# Antibody substitutions against an E. coli LexA family regulator

The surface this antibody covers is a patchwork of short helices and their connecting loops, with nonpolar side chains set among polar groups and exposed backbone. It belongs to a LexA family transcriptional regulator from Escherichia coli. All structures and binding effects here are computed, not measured, and may be mistaken.

Target sequence: MTTLTQCQQQVLDMLISYQKERGFPPTNQEVATMLGYRSVNAAVEHLRALEKKGVITIKRGVARGITLHTAVPDDDRDGAGLTRSLM

Starting antibody Fv: VH: QVQLQESGPGLVKPSETLSLTCTVSGYSITRFAYWNWIRQPFGKGLEWMGYISYSGTTNFNPSLKNRVTISRDTSKNQFSLKLSSVTAADTAVYYCARSMGLLKFDYWGQGTTVTVSS VL: DIQMTQSPSSLSASVGDRVTITCRASQDIEKDLNWYQQKPGKAPKLLIYYADNLESGVPSRFSGSGSGTDYTFTISSLQPEDIATYFCQQYYESPDTFGGGTKLEIK

Here is the predicted structure of the unmutated complex.
Amino acid sequence: MTTLTQCQQQVLDMLISYQKERGFPPTNQEVATMLGYRSVNAAVEHLRALEKKGVITIKRGVARGITLHTAVPDDDRDGAGLTRSLM
Amino acid sequence: QVQLQESGPGLVKPSETLSLTCTVSGYSITRFAYWNWIRQPFGKGLEWMGYISYSGTTNFNPSLKNRVTISRDTSKNQFSLKLSSVTAADTAVYYCARSMGLLKFDYWGQGTTVTVSS
Amino acid sequence: DIQMTQSPSSLSASVGDRVTITCRASQDIEKDLNWYQQKPGKAPKLLIYYADNLESGVPSRFSGSGSGTDYTFTISSLQPEDIATYFCQQYYESPDTFGGGTKLEIK
């Protein structure tokens, strides 16, 4: 559950960076814009992939409803960067 | 409008270090994006070499990991490639390219040919 | 590394023809795939992102589809300016890998 693809890690890094700078999560449209996507649906598919992996929760029907989760450290120590970002 | 332009020597001797610079205009390399080097040997496909991110984090193709260094100079809005211990197999067109978090390469330089020859 | 197998390697078609190019990934890449056009002596140009989304400014005759391991790129009605090499690129997992390309010529 804590192993992300390259694509998933980069989307997560963007969410973390946005929330650190702004103090709140981006909307779905803002995610699409930052990824350079015209399609909000394509952006939402990436967000749902992160939710399936358990690193975010998306509250339906709520603008700015993305919640970043605290990462659980991996036994092989490869997850240190993600854990630090979420703290 | 975002533009990327490669520069550097077109001829490099075997065993030496290939060094290229990409100059970016119209977008700060410290804004969210990834700054990539991609090469294309003559008559062959494209090979992703690595990137340096907006925050300075690097990621390299494992097949090139021990030979590739990517760095940046944020004051000049430039990022650079070094490839050590080159052989004739490193002869290629080298491109710099921007990606937006999904390695969607939306802006490319025009490419520069580097030949490795005695 | 994820291997991308692209076919055909070359293709000759007439203006107005429907053209189809395929890429097969060595594992499920969950639509993390782009399509590029490259004209001789020029840098690649992004046409399709995330398997089936048209990049801004790209004509609607270009399209993409697919999921899992099998992806398809289509030109609905070939135009003379479409002479180029086309290739796919996966970004599901590092390192990025590209298909071998399809050289498209007009009869």

Numbering runs sequentially along each chain. Antibody residues carry HC (heavy chain) or LC (light chain), and unprefixed residues are the target's.

At the start, HC Leu102 in CDR-H3 rests against Cys7, Tyr37 and His46. LC Tyr91 also touches Cys7 and hydrogen-bonds to Tyr37, while LC Tyr50 and LC Lys31 engage Glu45. Each variant is compared with the parent, the best design up to that point.

## HC Y51N / LC Y92W

Computed binding goes down sharply with HC Y51N / LC Y92W. In the parent, HC Tyr51 in CDR-H2 only grazes Gln6 and Gln10, while LC Tyr92 in CDR-L3 lies against Thr5 and shares a backbone hydrogen bond with Gln6. A bulkier indole might disturb that close approach, but the variant has no reliable pose to check.

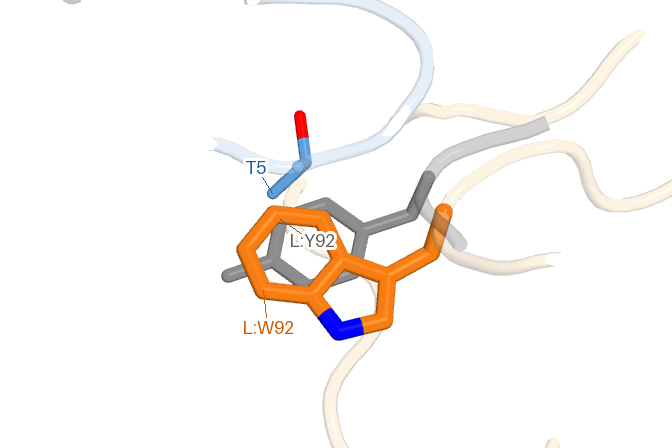
LC Y92W beside Thr5, with the old side chain in gray, the new one in orange and the target in blue. Here and below, any dashes link polar atoms that lie close in one sampled model; the description keeps to bonds found in a majority of the models.

## LC D32V/Y91T

LC D32V/Y91T is predicted to impair binding. Both original residues, in CDR-L1 and CDR-L3 respectively, touch Cys7. Threonine keeps a hydroxyl but probably cannot reach Tyr37 as LC Tyr91 does. With no trustworthy pose, either substitution could be responsible.

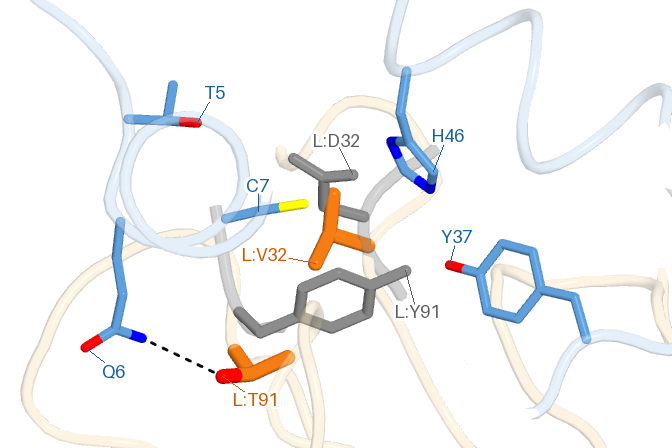
LC D32V/Y91T with Cys7, Tyr37 and His46.

## HC L102I/L103I

Predicted affinity holds steady with HC L102I/L103I in CDR-H3. HC Ile102 keeps Cys7, Tyr37 and His46 and adds Leu35, while HC Ile103 adds Gln10 to the existing Gln6 contact. These sites appear to accept either branching pattern in a hydrophobic side chain of this size.

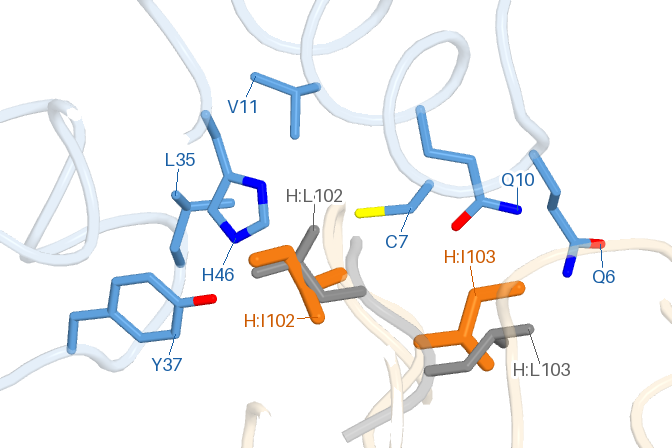
HC L102I/L103I among Gln6, Cys7, Gln10, Leu35, Tyr37 and His46.

## HC L103I / LC Y50N

HC L103I / LC Y50N performs about like the parent in silico. LC Tyr50 in CDR-L2 covers Ala42, Glu45 and His46, whereas asparagine just brushes His46. HC Ile103 trades Gln6 for a faint touch on Cys7, and the salt bridge from LC Lys31 to Glu45 disappears. The contacts do not explain why these losses cost so little.

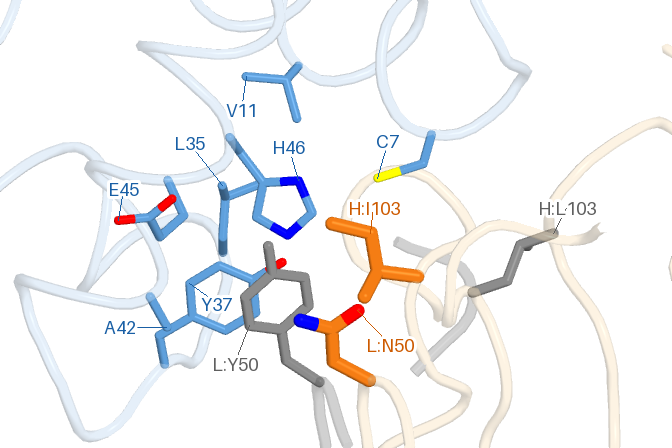
HC L103I / LC Y50N near Cys7, Ala42, Glu45 and His46.

## LC N53Y/E93Q

Computed binding is essentially unchanged by LC N53Y/E93Q. In CDR-L2, LC Asn53 hardly reaches Ser39 and Ala42, but the longer tyrosine settles on both and hydrogen-bonds to Glu45. LC position 93 in CDR-L3 only skims Gln6 with either residue. The added contacts bring this pair no net gain.

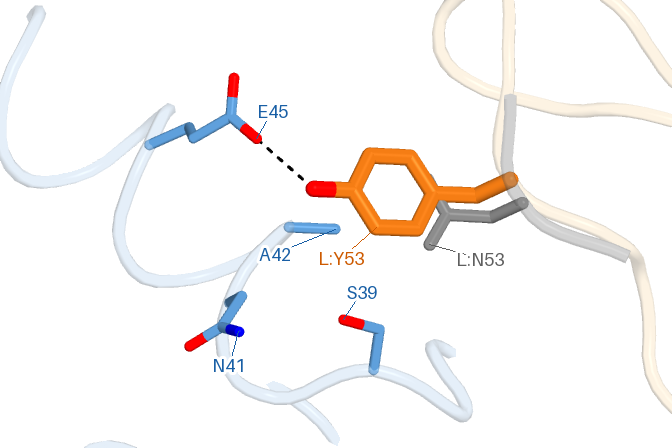
LC N53Y alongside Ser39, Asn41, Ala42 and Glu45.

## LC D32L/Y92W

LC D32L/Y92W is computed to be strongly unfavorable. It replaces the aspartate beside Cys7 with a hydrophobe and enlarges the ring beside Thr5, and no dependable pose emerges. Both positions have featured in earlier setbacks, so either substitution may contribute.

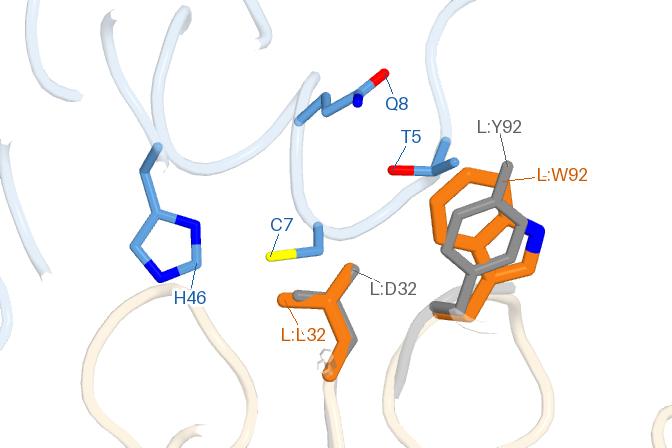
LC D32L/Y92W near Thr5, Cys7, Gln8 and His46.

## HC Y34F/L103F

With HC Y34F/L103F, predicted affinity stays about level. HC Phe34 in CDR-H1 still meets Gln10 without the hydroxyl, and HC Phe103 spreads from Gln6 onto Cys7 and Gln10. However, LC Tyr92 and LC Asp96 lose their hydrogen bonds to Gln6, which may offset the extra packing.

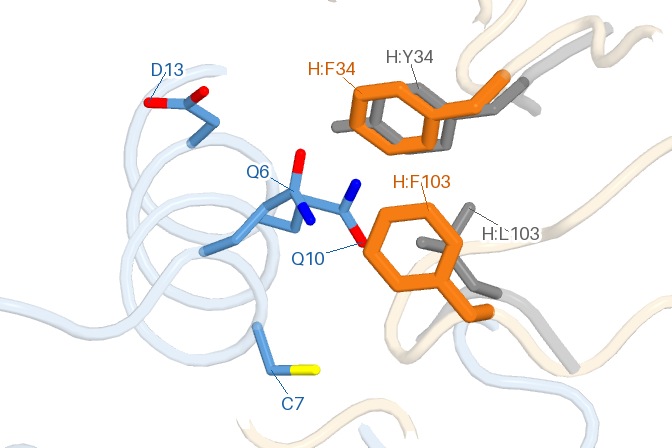
HC Y34F/L103F with Gln6, Cys7, Gln10 and Asp13.

## HC M100I / LC Y50Q

HC M100I / LC Y50Q makes little difference to computed binding. In CDR-H3, the shorter HC Ile100 loosens the methionine's contact with Met34 and Leu35. LC Gln50 only grazes Ala42 and His46, and the LC Lys31 salt bridge is lost again. These contacts seem dispensable in this parent.

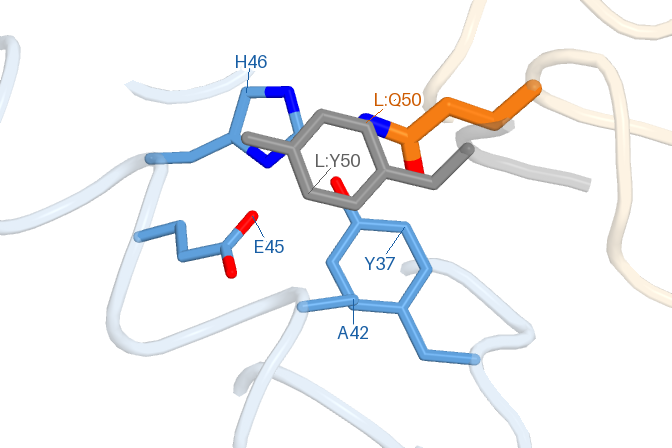
LC Y50Q facing Tyr37, Ala42, Glu45 and His46.

## HC Y54W / LC Y50G

HC Y54W / LC Y50G is computed to be roughly neutral. Glycine gives up all of LC Tyr50's steady contacts, while HC Trp54 in CDR-H2 lies against Asp13 and Ser17, which tyrosine scarcely reaches. Compensation is possible, though the earlier replacements of LC Tyr50 suggest there is little to make up.

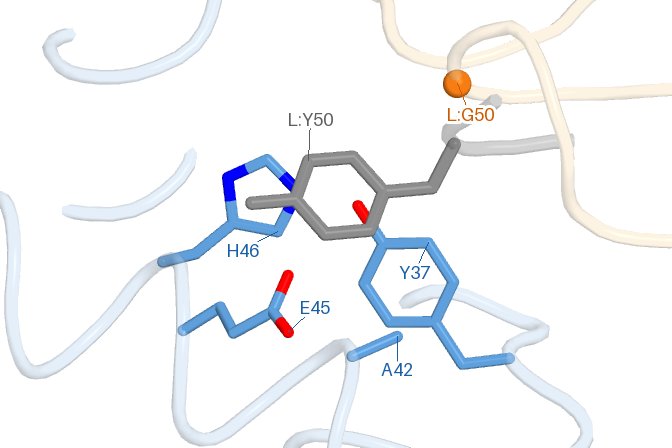
LC Y50G opposite Tyr37, Ala42, Glu45 and His46.

## HC G101K / LC D32T

Predicted affinity falls steeply with HC G101K / LC D32T, and the pose becomes uncertain. HC Gly101 in CDR-H3 sits at the edge of contact with Cys7, Gln10 and Val11, where a long, charged side chain may not fit. Replacing LC Asp32 beside Cys7 is also a suspect.

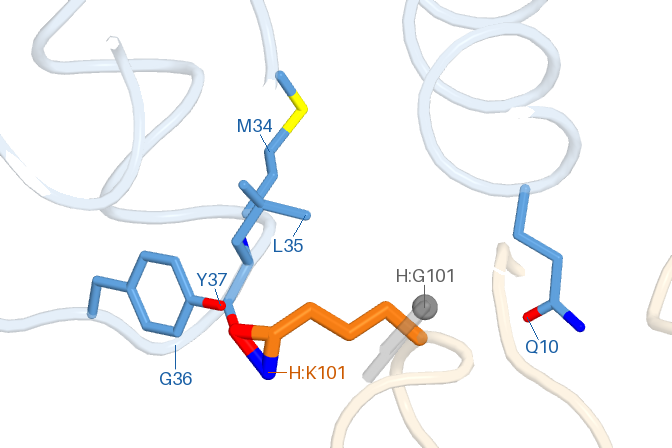
HC G101K near Gln10, Met34, Leu35 and Tyr37.

## HC K104N / LC Y92D

Computed binding goes up markedly with HC K104N / LC Y92D, which becomes the parent. HC Asn104 in CDR-H3 keeps the lysine's hydrogen bond to the Gly36 backbone but leaves Tyr37. LC Asp92 retains Thr5, and its backbone now bonds to Cys7 as well as Gln6.

The pose also shifts. HC Gly101 gains a backbone hydrogen bond with Met34 and LC Glu30 bonds to Gln8, while HC Tyr34 leaves Gln10 and LC Asp96 releases Gln6. Shorter side chains may let the backbones fit together better. Aspartate also generally suits the start of a helix, as found at Gln6, although neither substitution can be credited alone.

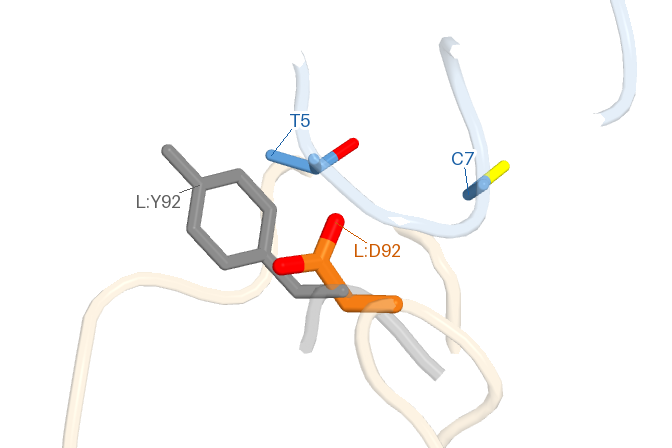
LC Y92D beside Thr5 and Cys7.

## HC Y34F / LC D92G

HC Y34F / LC D92G underperforms the new parent by a wide margin in silico. HC Tyr34 has no stable contact here, and phenylalanine merely brushes Gln10. LC Gly92 keeps the Gln6 bond but loses Thr5 and Cys7. As the pose moves, HC Asn104 releases Gly36 and LC Asp52 approaches the like-charged Glu45. HC Y34F was tolerated earlier, which points tentatively to the flexible glycine.

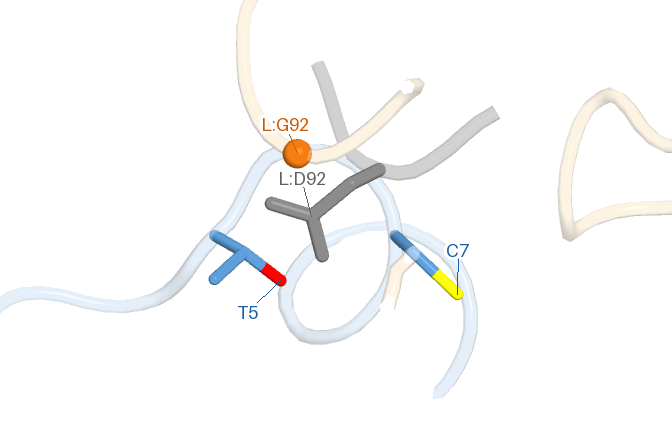
LC D92G next to Thr5 and Cys7.

## HC Y34W / LC Y91K

HC Y34W / LC Y91K is predicted to impair binding severely, and no convincing pose is found. Tryptophan adds bulk at a site without steady target contact. Lysine puts a charge in place of the ring that covers Cys7 and hydrogen-bonds to Tyr37. As with LC Y91T, losing that ring is a plausible but unproven cause.

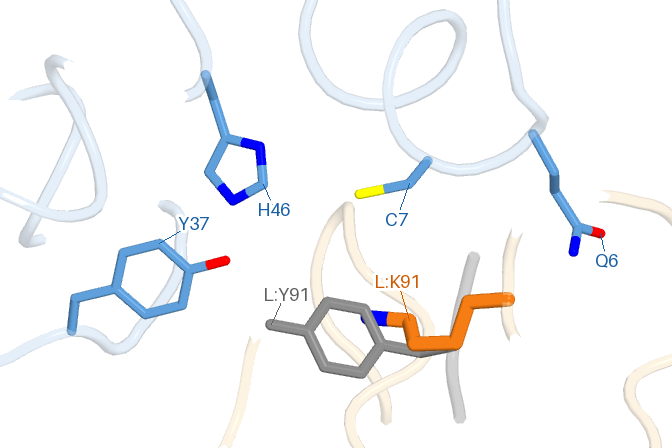
LC Y91K with Gln6, Cys7, Tyr37 and His46.

## HC F32W/G101R

For HC F32W/G101R, computed binding goes far down. In the parent, HC Phe32 in CDR-H1 nestles against Met34 and Leu86, and HC Gly101 bonds backbone to backbone with Met34. Both replacements are larger and could crowd this region, though the pose is too uncertain to tell.

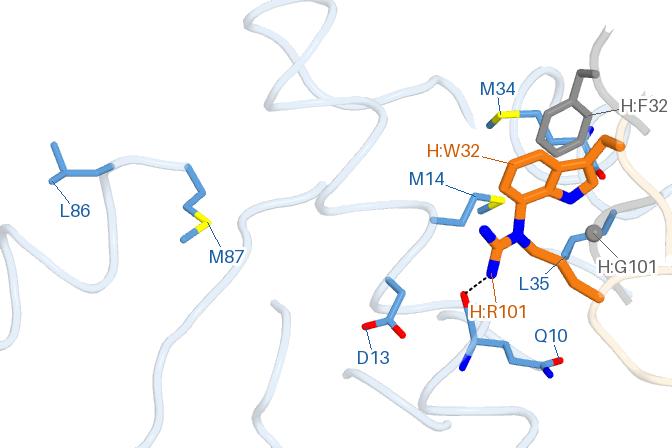
HC F32W/G101R around Gln10, Met14, Met34, Leu35 and Leu86.

## HC G101D / LC Y50V

HC G101D / LC Y50V is highly unfavorable by computation and leaves the pose unresolved. Valine removes a ring that now spans Tyr37, Ala42, Glu45 and His46, and that may matter more since the shift. At HC position 101, negative charge accompanies a loss just as positive charge does, suggesting a problem of space or backbone shape.

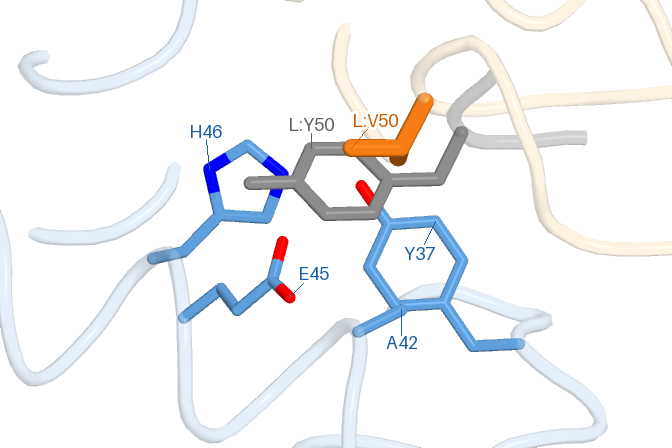
LC Y50V facing Tyr37, Ala42, Glu45 and His46.

## HC L103M / LC N53Y

Predicted affinity rises with HC L103M / LC N53Y, and both substitutions are carried forward. HC position 103 has no lasting target contact before or after. LC Tyr53 exchanges asparagine's hydrogen bond to Ser39 for packing along Ser39, Asn41, Ala42 and Glu45. It also hydrogen-bonds to Glu45 as LC Tyr50 stops doing so.

That broader coverage is the visible explanation. Yet LC N53Y brought no gain alongside LC E93Q, so any benefit probably depends on the pose or the accompanying substitution.

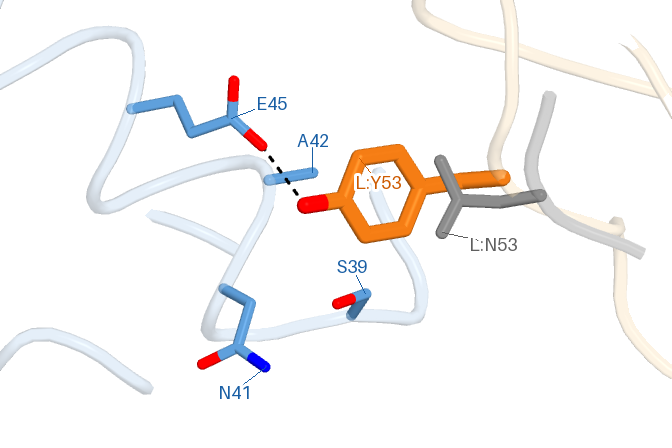
LC N53Y with Ser39, Asn41, Ala42 and Glu45.

## HC S53Y/G101P

HC S53Y/G101P greatly underperforms the parent in silico. HC position 53 in CDR-H2 swaps a faint contact with Asp78 for one with Asp13. HC Pro101 presses against Gln10, Met14 and Leu35 but loses glycine's backbone bonds to Gln10 and Met34. HC Phe32 also leaves Met34 and Leu82. Proline is rigid and has no backbone NH to donate, and its packing seems a poor exchange.

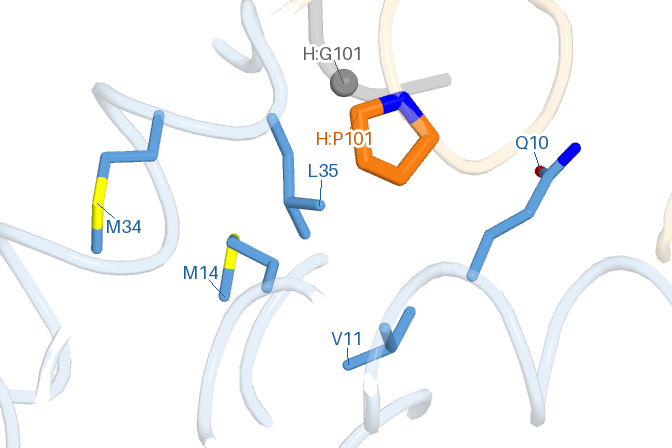
HC G101P among Gln10, Met14, Met34 and Leu35.

## The resulting design

The best design combines HC L103M/K104N with LC N53Y/Y92D. It is predicted to bind far better than the starting antibody, and its interface is modelled with confidence.

Final antibody Fv: VH: QVQLQESGPGLVKPSETLSLTCTVSGYSITRFAYWNWIRQPFGKGLEWMGYISYSGTTNFNPSLKNRVTISRDTSKNQFSLKLSSVTAADTAVYYCARSMGLMNFDYWGQGTTVTVSS VL: DIQMTQSPSSLSASVGDRVTITCRASQDIEKDLNWYQQKPGKAPKLLIYYADYLESGVPSRFSGSGSGTDYTFTISSLQPEDIATYFCQQYDESPDTFGGGTKLEIK

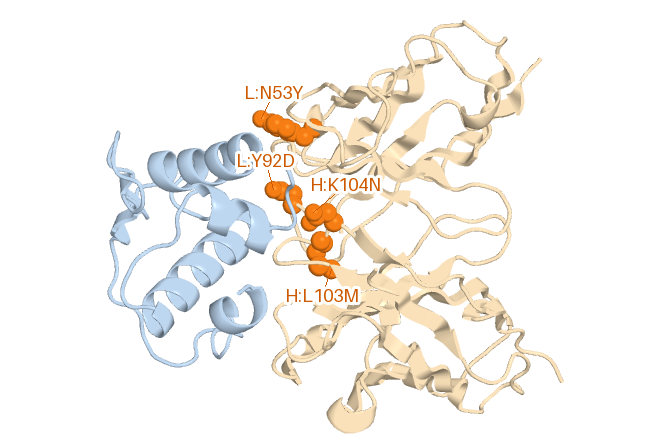
The final complex, with the target in pale blue, the antibody in pale orange and side chains that differ from the start as orange spheres.

## What this target wants

The predictions favor a close fit around Cys7, Gln10 and the stretch from Met34 to Tyr37. That means glycine at HC position 101 for backbone hydrogen bonding, a medium hydrophobe at HC position 102, and LC Tyr91 reaching Cys7 and Tyr37. The short, polar pair of HC Asn104 and LC Asp92 is favored over the original lysine and tyrosine.

Around this core, aromatic rings cover the helices. LC Tyr50 and LC Tyr53 lie over Ala42 and Glu45, and HC Phe32 meets Met34, Leu82 and Leu86. Complementary charges complete the modelled rim, with LC Lys31 pairing with Glu45, and HC Asp106 and LC Glu55 with Arg38. HC position 103 accepts several hydrophobes, and LC position 50 is forgiving at least in the starting pose.

The predictions argue against replacing HC Gly101, LC Asp32 or LC Tyr91, and against tryptophan or glycine at LC position 92. Each warning comes from paired substitutions and is therefore an inference. Extra packing often brings no computed gain here, especially when it displaces backbone hydrogen bonds.